The surface that this nanobody covered was a helical face of the biofilm development protein YmgB/AriR from Serratia, a stretch of small and medium hydrophobic side chains with charged and polar ones around them. Everything I describe, structures and outcomes alike, came from computational prediction and may not match how these proteins really bind.

The target sequence was: MRHSIRQTAKEISEYFNTSDAETRQHAPTLTALVSEMVQDGQPVSNKTLVARLVHKLELESDERQLHNYRLVLEHLLIKNADAAGQ

The starting nanobody was: QVQLQESGGGLVQPGGSLRLSCAASGSISSFLYVGWYRQPPGKQREWVATILSNGEILYADSVKGRFAISRDNAKNTVYLQMNDLKPEDTAVYYCNAMSGTSSSWGQGTQVTVSS

Predicted starting complex, target first:
Amino acid sequence: MRHSIRQTAKEISEYFNTSDAETRQHAPTLTALVSEMVQDGQPVSNKTLVARLVHKLELESDERQLHNYRLVLEHLLIKNADAAGQ
Amino acid sequence: QVQLQESGGGLVQPGGSLRLSCAASGSISSFLYVGWYRQPPGKQREWVATILSNGEILYADSVKGRFAISRDNAKNTVYLQMNDLKPEDTAVYYCNAMSGTSSSWGQGTQVTVSS
Repeated sequence: MRHSIRQTAKEISEYFNTSDAETRQHAPTLTALVSEMVQDGQPVSNKTLVARLVHKLELESDERQLHNYRLVLEHLLIKNADAAGQ
Repeated sequence: QVQLQESGGGLVQPGGSLRLSCAASGSISSFLYVGWYRQPPGKQREWVATILSNGEILYADSVKGRFAISRDNAKNTVYLQMNDLKPEDTAVYYCNAMSGTSSSWGQGTQVTVSS
């Protein structure tokens, strides 16, 4: 299933509307990941983003992009403490 | 859904060491990650350390150089070696693992660092 440019932009915006300032510091990488997930028809959540990031780390060869993925992953792991606390 | 059981907590004096274990009901070689969190008394739960499926390890700044996470795939167990323990390390320690898009939490094990 293919999503329109407008639907993808809407889902990206909705993701960041519910995020905090620290999450927005990672906006370029998160925007790309969310866009990929929306195009793939996959649900977007911090858990599914973590899963995708782990796979990206296994496949990526560009050291700068690996560094960016690690920083985002650390951020999401930190946020995972809040979700468990609900 | 995988089941996790922590063990190894206890009472220890400052400067002491403990090793925590997180035993899993399934093969940990299939997990995307296994990690440790802790909840100090009266505070929110905080991230401590994580080992990823590719073997990469991430630590919170507050524990770098003192704590070491490791895994034993044959025993389906992840360990947290805690050295040079301080009173601020007092907390209930939880392990957390992700398999696919499902995650699980253990019940927690109490670590108390007091003189």

I number residues sequentially along each chain, without an antibody numbering scheme. At the start, the binder's CDR1 lay against target V50, A51 and L77. Its CDR2 reached target E58, R70, L73, E74 and L77, and its CDR3 met target K47 and N80. The framework took part too, with binder Y37, R45, W47 and W105 covering the target between L77 and A84. Each round made one substitution in the best design so far.

We begin with L52→T in CDR2, where the binder's leucine had rested against target L73. With this substitution, the binder was predicted to grip the target about as tightly as the starting design did. The threonine leaned on target V54 instead, so one small contact apparently stood in for another. The leucine stayed.

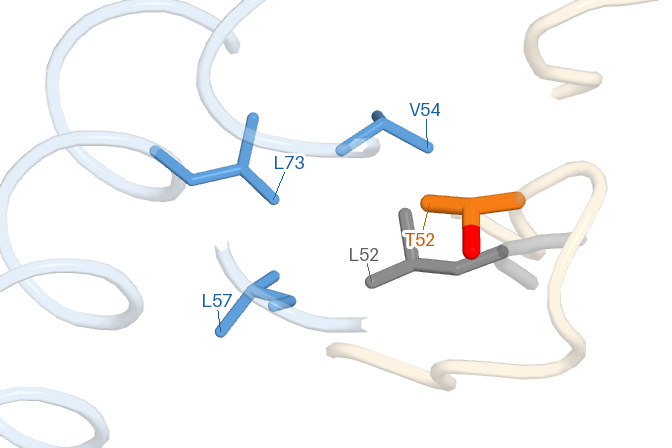
Binder L52→T beside target V54, L57 and L73, with the old side chain in gray, the new one in orange and the target's residues in blue. Each close-up shows one of several predicted models, with close polar atoms joined by dashes; the description keeps to bonds found in a majority of the models.

Round two replaced the same leucine, the neighbor of target L73, through L52→V. With valine in place, modelled binding was about the same as before, and the substitution was not kept. Valine also settled against target V54. It has nearly the shape of threonine without the hydroxyl, which suggested that this polar group had mattered little.

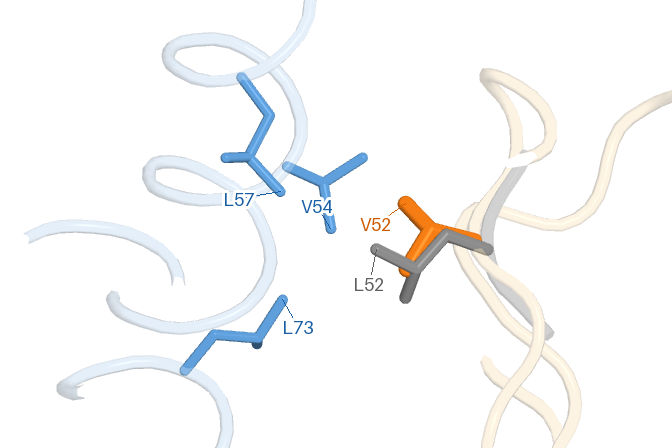
Binder L52→V with target V54, L57 and L73.

Over in CDR1 came Y33→P, at a tyrosine that had lain across target V50 and L77. The predicted call was far worse. No reliable bound arrangement emerged, so there were no new contacts to read. Proline gives up the broad aromatic ring and constrains the backbone, and either could have been costly.

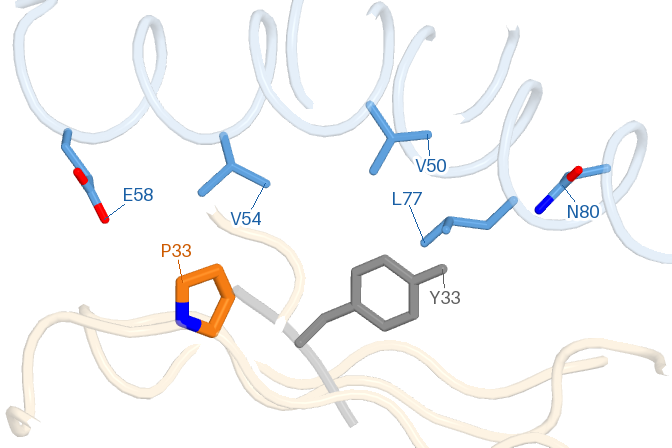
Binder Y33→P with target V50, V54, E58, L77 and N80.

Next was T50→M, at a CDR2 threonine that had sat against target L77. When binding was computed, this substitution hurt it badly, and the model could not place the binder with confidence. Methionine is considerably longer than threonine and may have found no room beside that leucine.

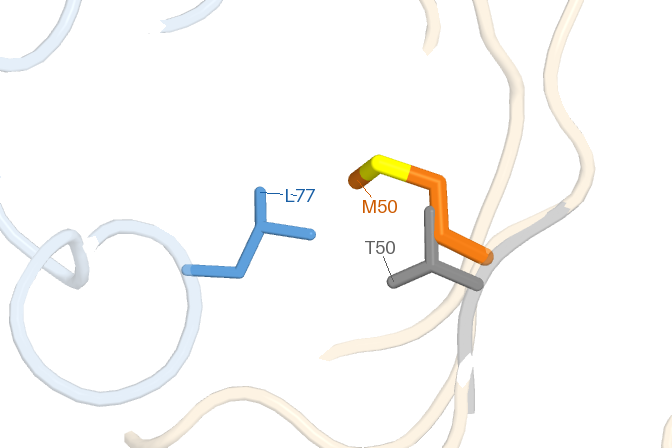
Binder T50→M with target L77.

Round five, Y33→M, returned to the tyrosine covering target V50 and L77. This binder was expected to hold the target more loosely than the starting design, and its position was uncertain. The loss was smaller than with proline, but a flexible hydrophobic chain seemed a poor replacement for a flat, rigid ring.

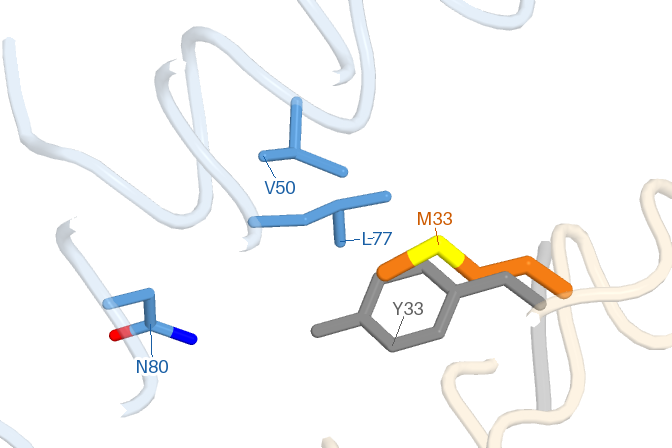
Binder Y33→M with target V50, L77 and N80.

In CDR3, G100→R put an arginine where glycine had only grazed target A51. With it in place, predicted binding was much weaker, and no trustworthy complex formed. A long, positively charged side chain may have been unwelcome near target H55, though without a dependable structure that remained a guess.

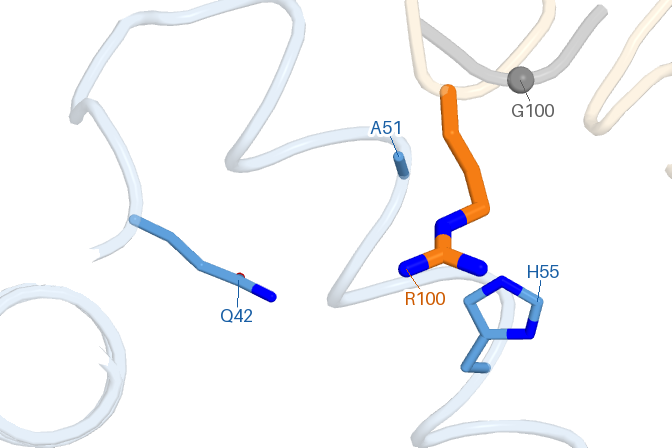
Binder G100→R, laid onto the earlier design's pose, with target Q42, A51 and H55.

Then came T50→I, again at the binder threonine touching target L77. The computed call was worse, and the binder had no well-defined placement. Isoleucine keeps threonine's branching but is larger and lacks its hydroxyl. Together with methionine, it suggested that this spot needed the small size, the polar group or both.

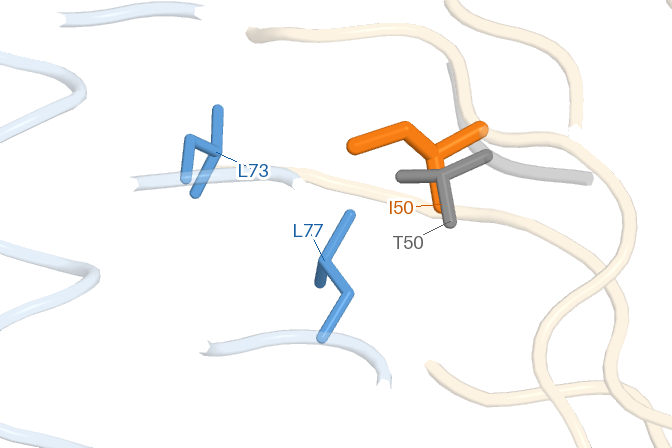
Binder T50→I with target L73 and L77.

L52→G removed the binder side chain that had met target L73. Evaluated by prediction, it hurt binding severely and left the docking in doubt. Threonine and valine had each still offered something to pack with, whereas glycine probably left a gap and made the loop more flexible.

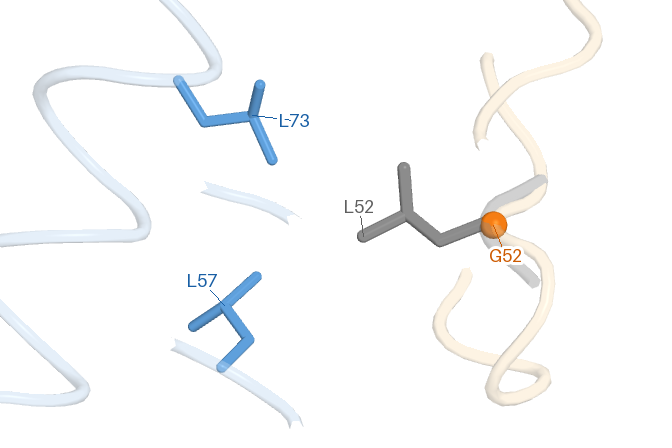
Binder L52→G, laid onto the earlier design's pose, with target L57 and L73.

Round nine made Y33→R, at the ring spanning target V50 and L77. The binder was now predicted to grip far more loosely than the starting design, with no credible pose. Arginine would have brought a charge onto a hydrophobic patch. Three quite different replacements had all lost ground, which pointed to the tyrosine's own shape and chemistry.

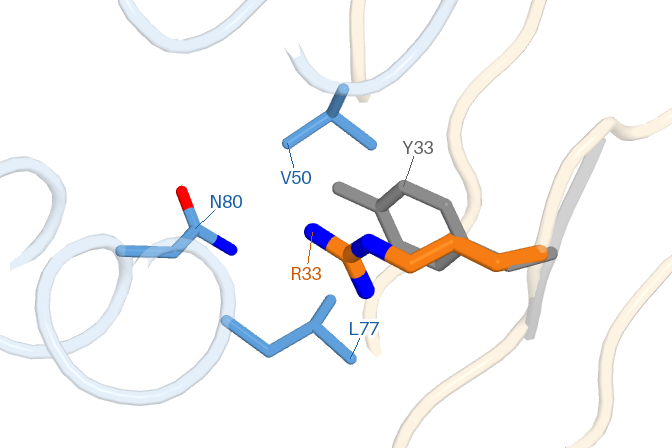
Binder Y33→R, laid onto the earlier design's pose, with target V50, L77 and N80.

Arginine was also tried in CDR2, as L52→R, replacing the leucine against target L73. With this substitution, modelled binding was far weaker, and the complex could not be confidently resolved. A site that accepted compact, uncharged side chains probably could not house a long, charged one, and nearby target R70 may have repelled it.

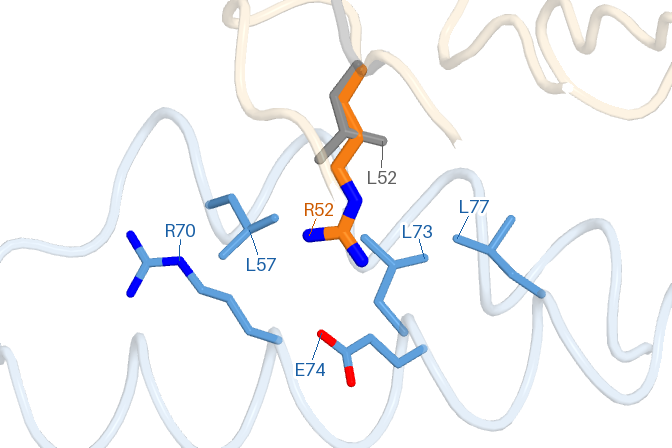
Binder L52→R, laid onto the earlier design's pose, with target L57, R70, L73, E74 and L77.

One position along was S53→N, at a binder serine that had hydrogen bonded to target E58. The predicted call was better, and this became the best design so far. Asparagine made a hydrogen bond to the same glutamate. Its longer reach may have suited the spot, but the contacts alone did not explain the gain.

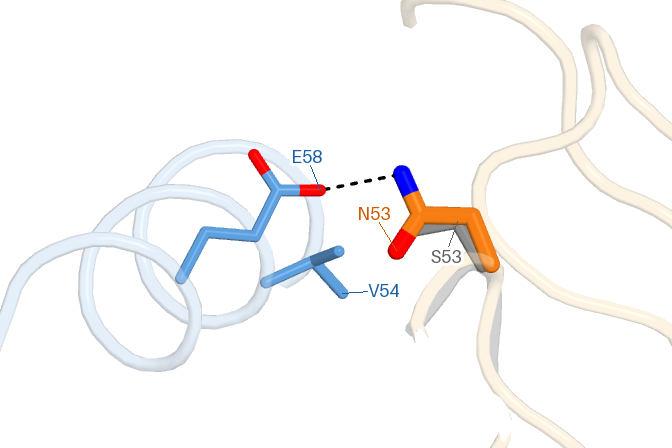
Binder S53→N with target V54 and E58.

On that new background, T101→N changed a CDR3 threonine that had nestled against target T48. In the computed evaluation it hurt binding, and it was dropped. The asparagine only skimmed target K47 and T48, so threonine's compact, branched shape had probably supplied packing that the amide could not.

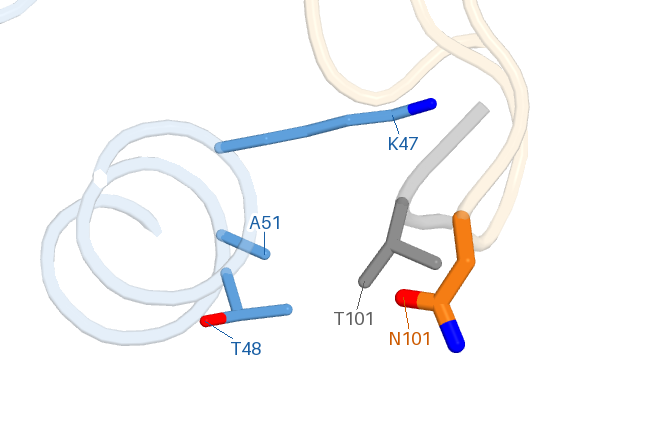
Binder T101→N with target K47, T48 and A51.

Round thirteen, E56→L, replaced a CDR2 glutamate that had lain against target R70 and formed a salt bridge with it. The binder was expected to grip about as tightly as the best design so far, so the glutamate stayed. The leucine hardly reached target L57, and a hydrogen bond from binder S103 to target K47 disappeared. Meanwhile binder L32, L52 and L58 gained contacts with target V50, V54 and R70, respectively. That packing may have offset the losses, or the salt bridge may never have contributed much.

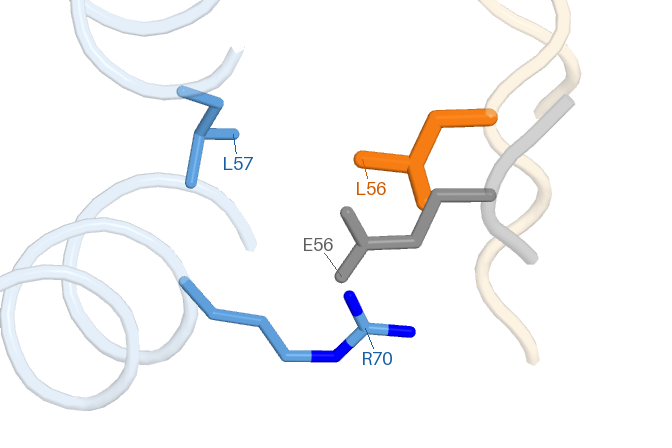
Binder E56→L with target L57 and R70.

Back in CDR1, L32→G took away a leucine that had covered target A51 and V54. With glycine in place, predicted binding was weaker than for the best design so far. The glycine scarcely touched target V54, and the bond between binder S103 and target K47 was lost. The likeliest cost was the missing hydrophobic cover over those two small target residues.

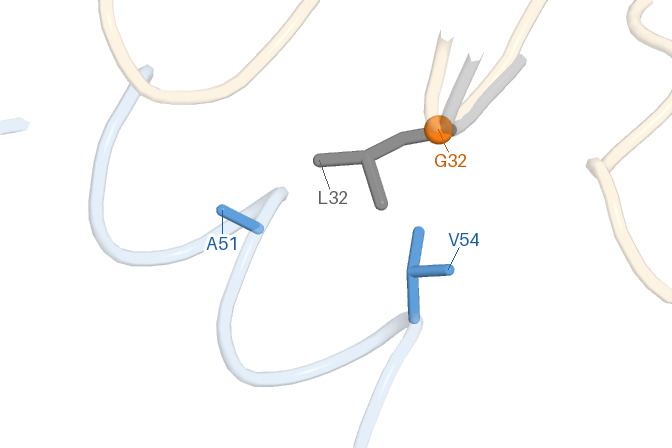
Binder L32→G with target A51 and V54.

G100→E revisited the CDR3 glycine that had just brushed target A51. The computed call was better, and the substitution joined N53 in the best design so far. The glutamate lay against target H55 and hydrogen bonded to it, while binder M98 gained contact with target A51. These additions apparently outweighed the loss of the bond from binder S103 to target K47. A carboxylate can accept a hydrogen bond from histidine, whereas arginine's side chain is a positively charged donor, which may explain their opposite outcomes here.

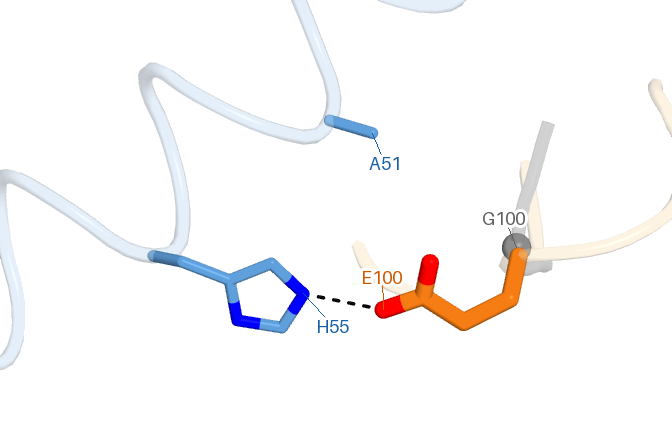
Binder G100→E with target A51 and H55.

With both substitutions carried forward, L52→I altered the binder leucine beside target L73. By prediction, it neither helped nor hurt binding, and it was not adopted. Isoleucine touched both target V54 and L73, yet the extra partner brought no advantage. Any of these compact, uncharged side chains seemed able to fill the space adequately.

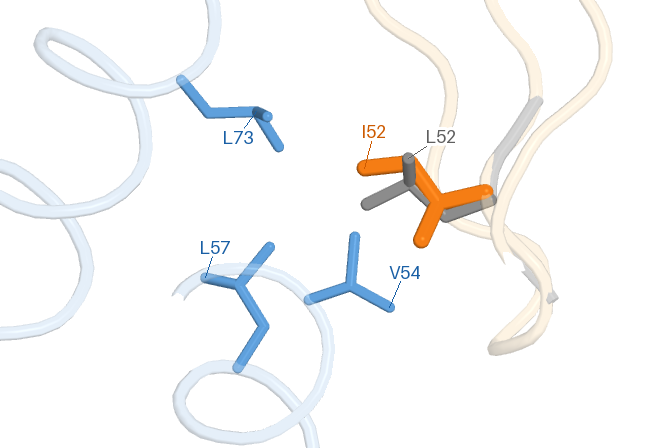
Binder L52→I with target V54, L57 and L73.

Round seventeen was L32→M, at the CDR1 leucine over target A51 and V54. This binder was predicted to hold on more loosely than the best design so far. Methionine kept both contacts, but binder M98 lost target A51, and binder E100 lost its hydrogen bond to target H55. The longer chain may have disturbed CDR3 next door. Considering glycine as well, leucine's particular size and shape seemed to matter.

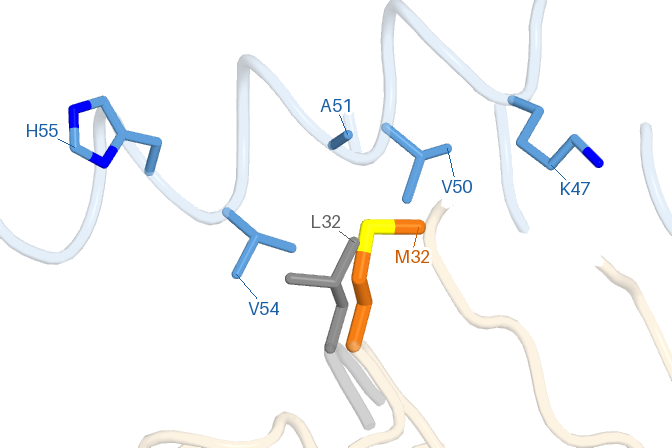
Binder L32→M with target K47, V50, A51, V54 and H55.

N53→K then replaced the binder asparagine that had hydrogen bonded to target E58. With lysine in place, modelled binding was about the same, and asparagine was retained. The lysine made only glancing contact with target V54 and E58. A loose attraction between opposite charges may have compensated, but the hydrogen bond itself did not appear essential.

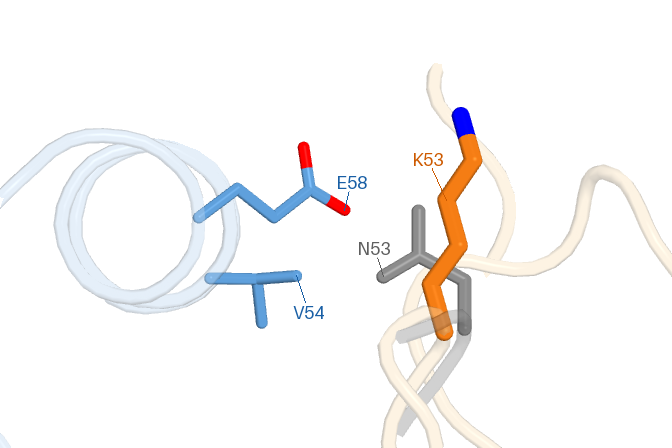
Binder N53→K with target V54 and E58.

Y59→S changed a CDR2 tyrosine that had been only marginally in contact with target E74. The predicted call was no difference, and the tyrosine stayed. Serine's contact with target E74 was just as faint, so this side chain probably did little at the interface.

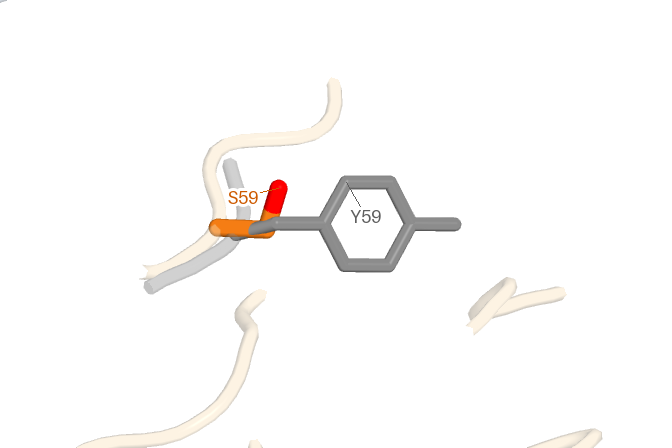
Binder Y59→S, with no target residue close enough to be drawn.

The best design overall therefore carried S53→N and G100→E. It was predicted to bind far better than the starting nanobody, and its modelled interface was a confident one.

Its sequence was: QVQLQESGGGLVQPGGSLRLSCAASGSISSFLYVGWYRQPPGKQREWVATILNNGEILYADSVKGRFAISRDNAKNTVYLQMNDLKPEDTAVYYCNAMSETSSSWGQGTQVTVSS

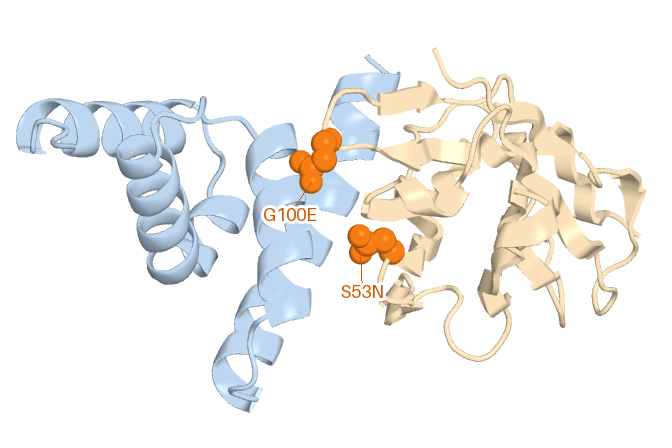
The whole final complex, with the target in pale blue, the binder in pale orange and the side chains that differ from the start as orange spheres.

So what did this target want from a binder? The predictions favored closely fitted cover for its hydrophobic center. That meant tyrosine at binder position 33, over target V50 and L77 and, in the final model, hydrogen bonded to target N80. It meant leucine at 32 over target A51 and V54, a small threonine at 50 against target L77, and leucine, isoleucine, valine or threonine at 52, near target V54 and L73.

Around that center, the predictions favored glutamate at binder position 100 to meet target H55, asparagine or about equally lysine at 53 near target E58, and threonine over asparagine at 101. Binder Y37, R45, W47, N96 and W105 held the target's stretch from E74 to A84, with Y37 and N96 hydrogen bonding to target N80, while binder L58 and M98 added packing. None of those was varied, so their importance went untested. Binder positions 56 and 59 each tolerated the one substitution tried.

The things to avoid, by these predictions, were arginine at binder positions 33, 52 or 100, glycine at 32 or 52, proline at 33, and larger hydrophobic side chains at 50. Methionine fell short at 32, 33 and 50 alike, which suggested that hydrophobicity served this surface only when the shape also fitted.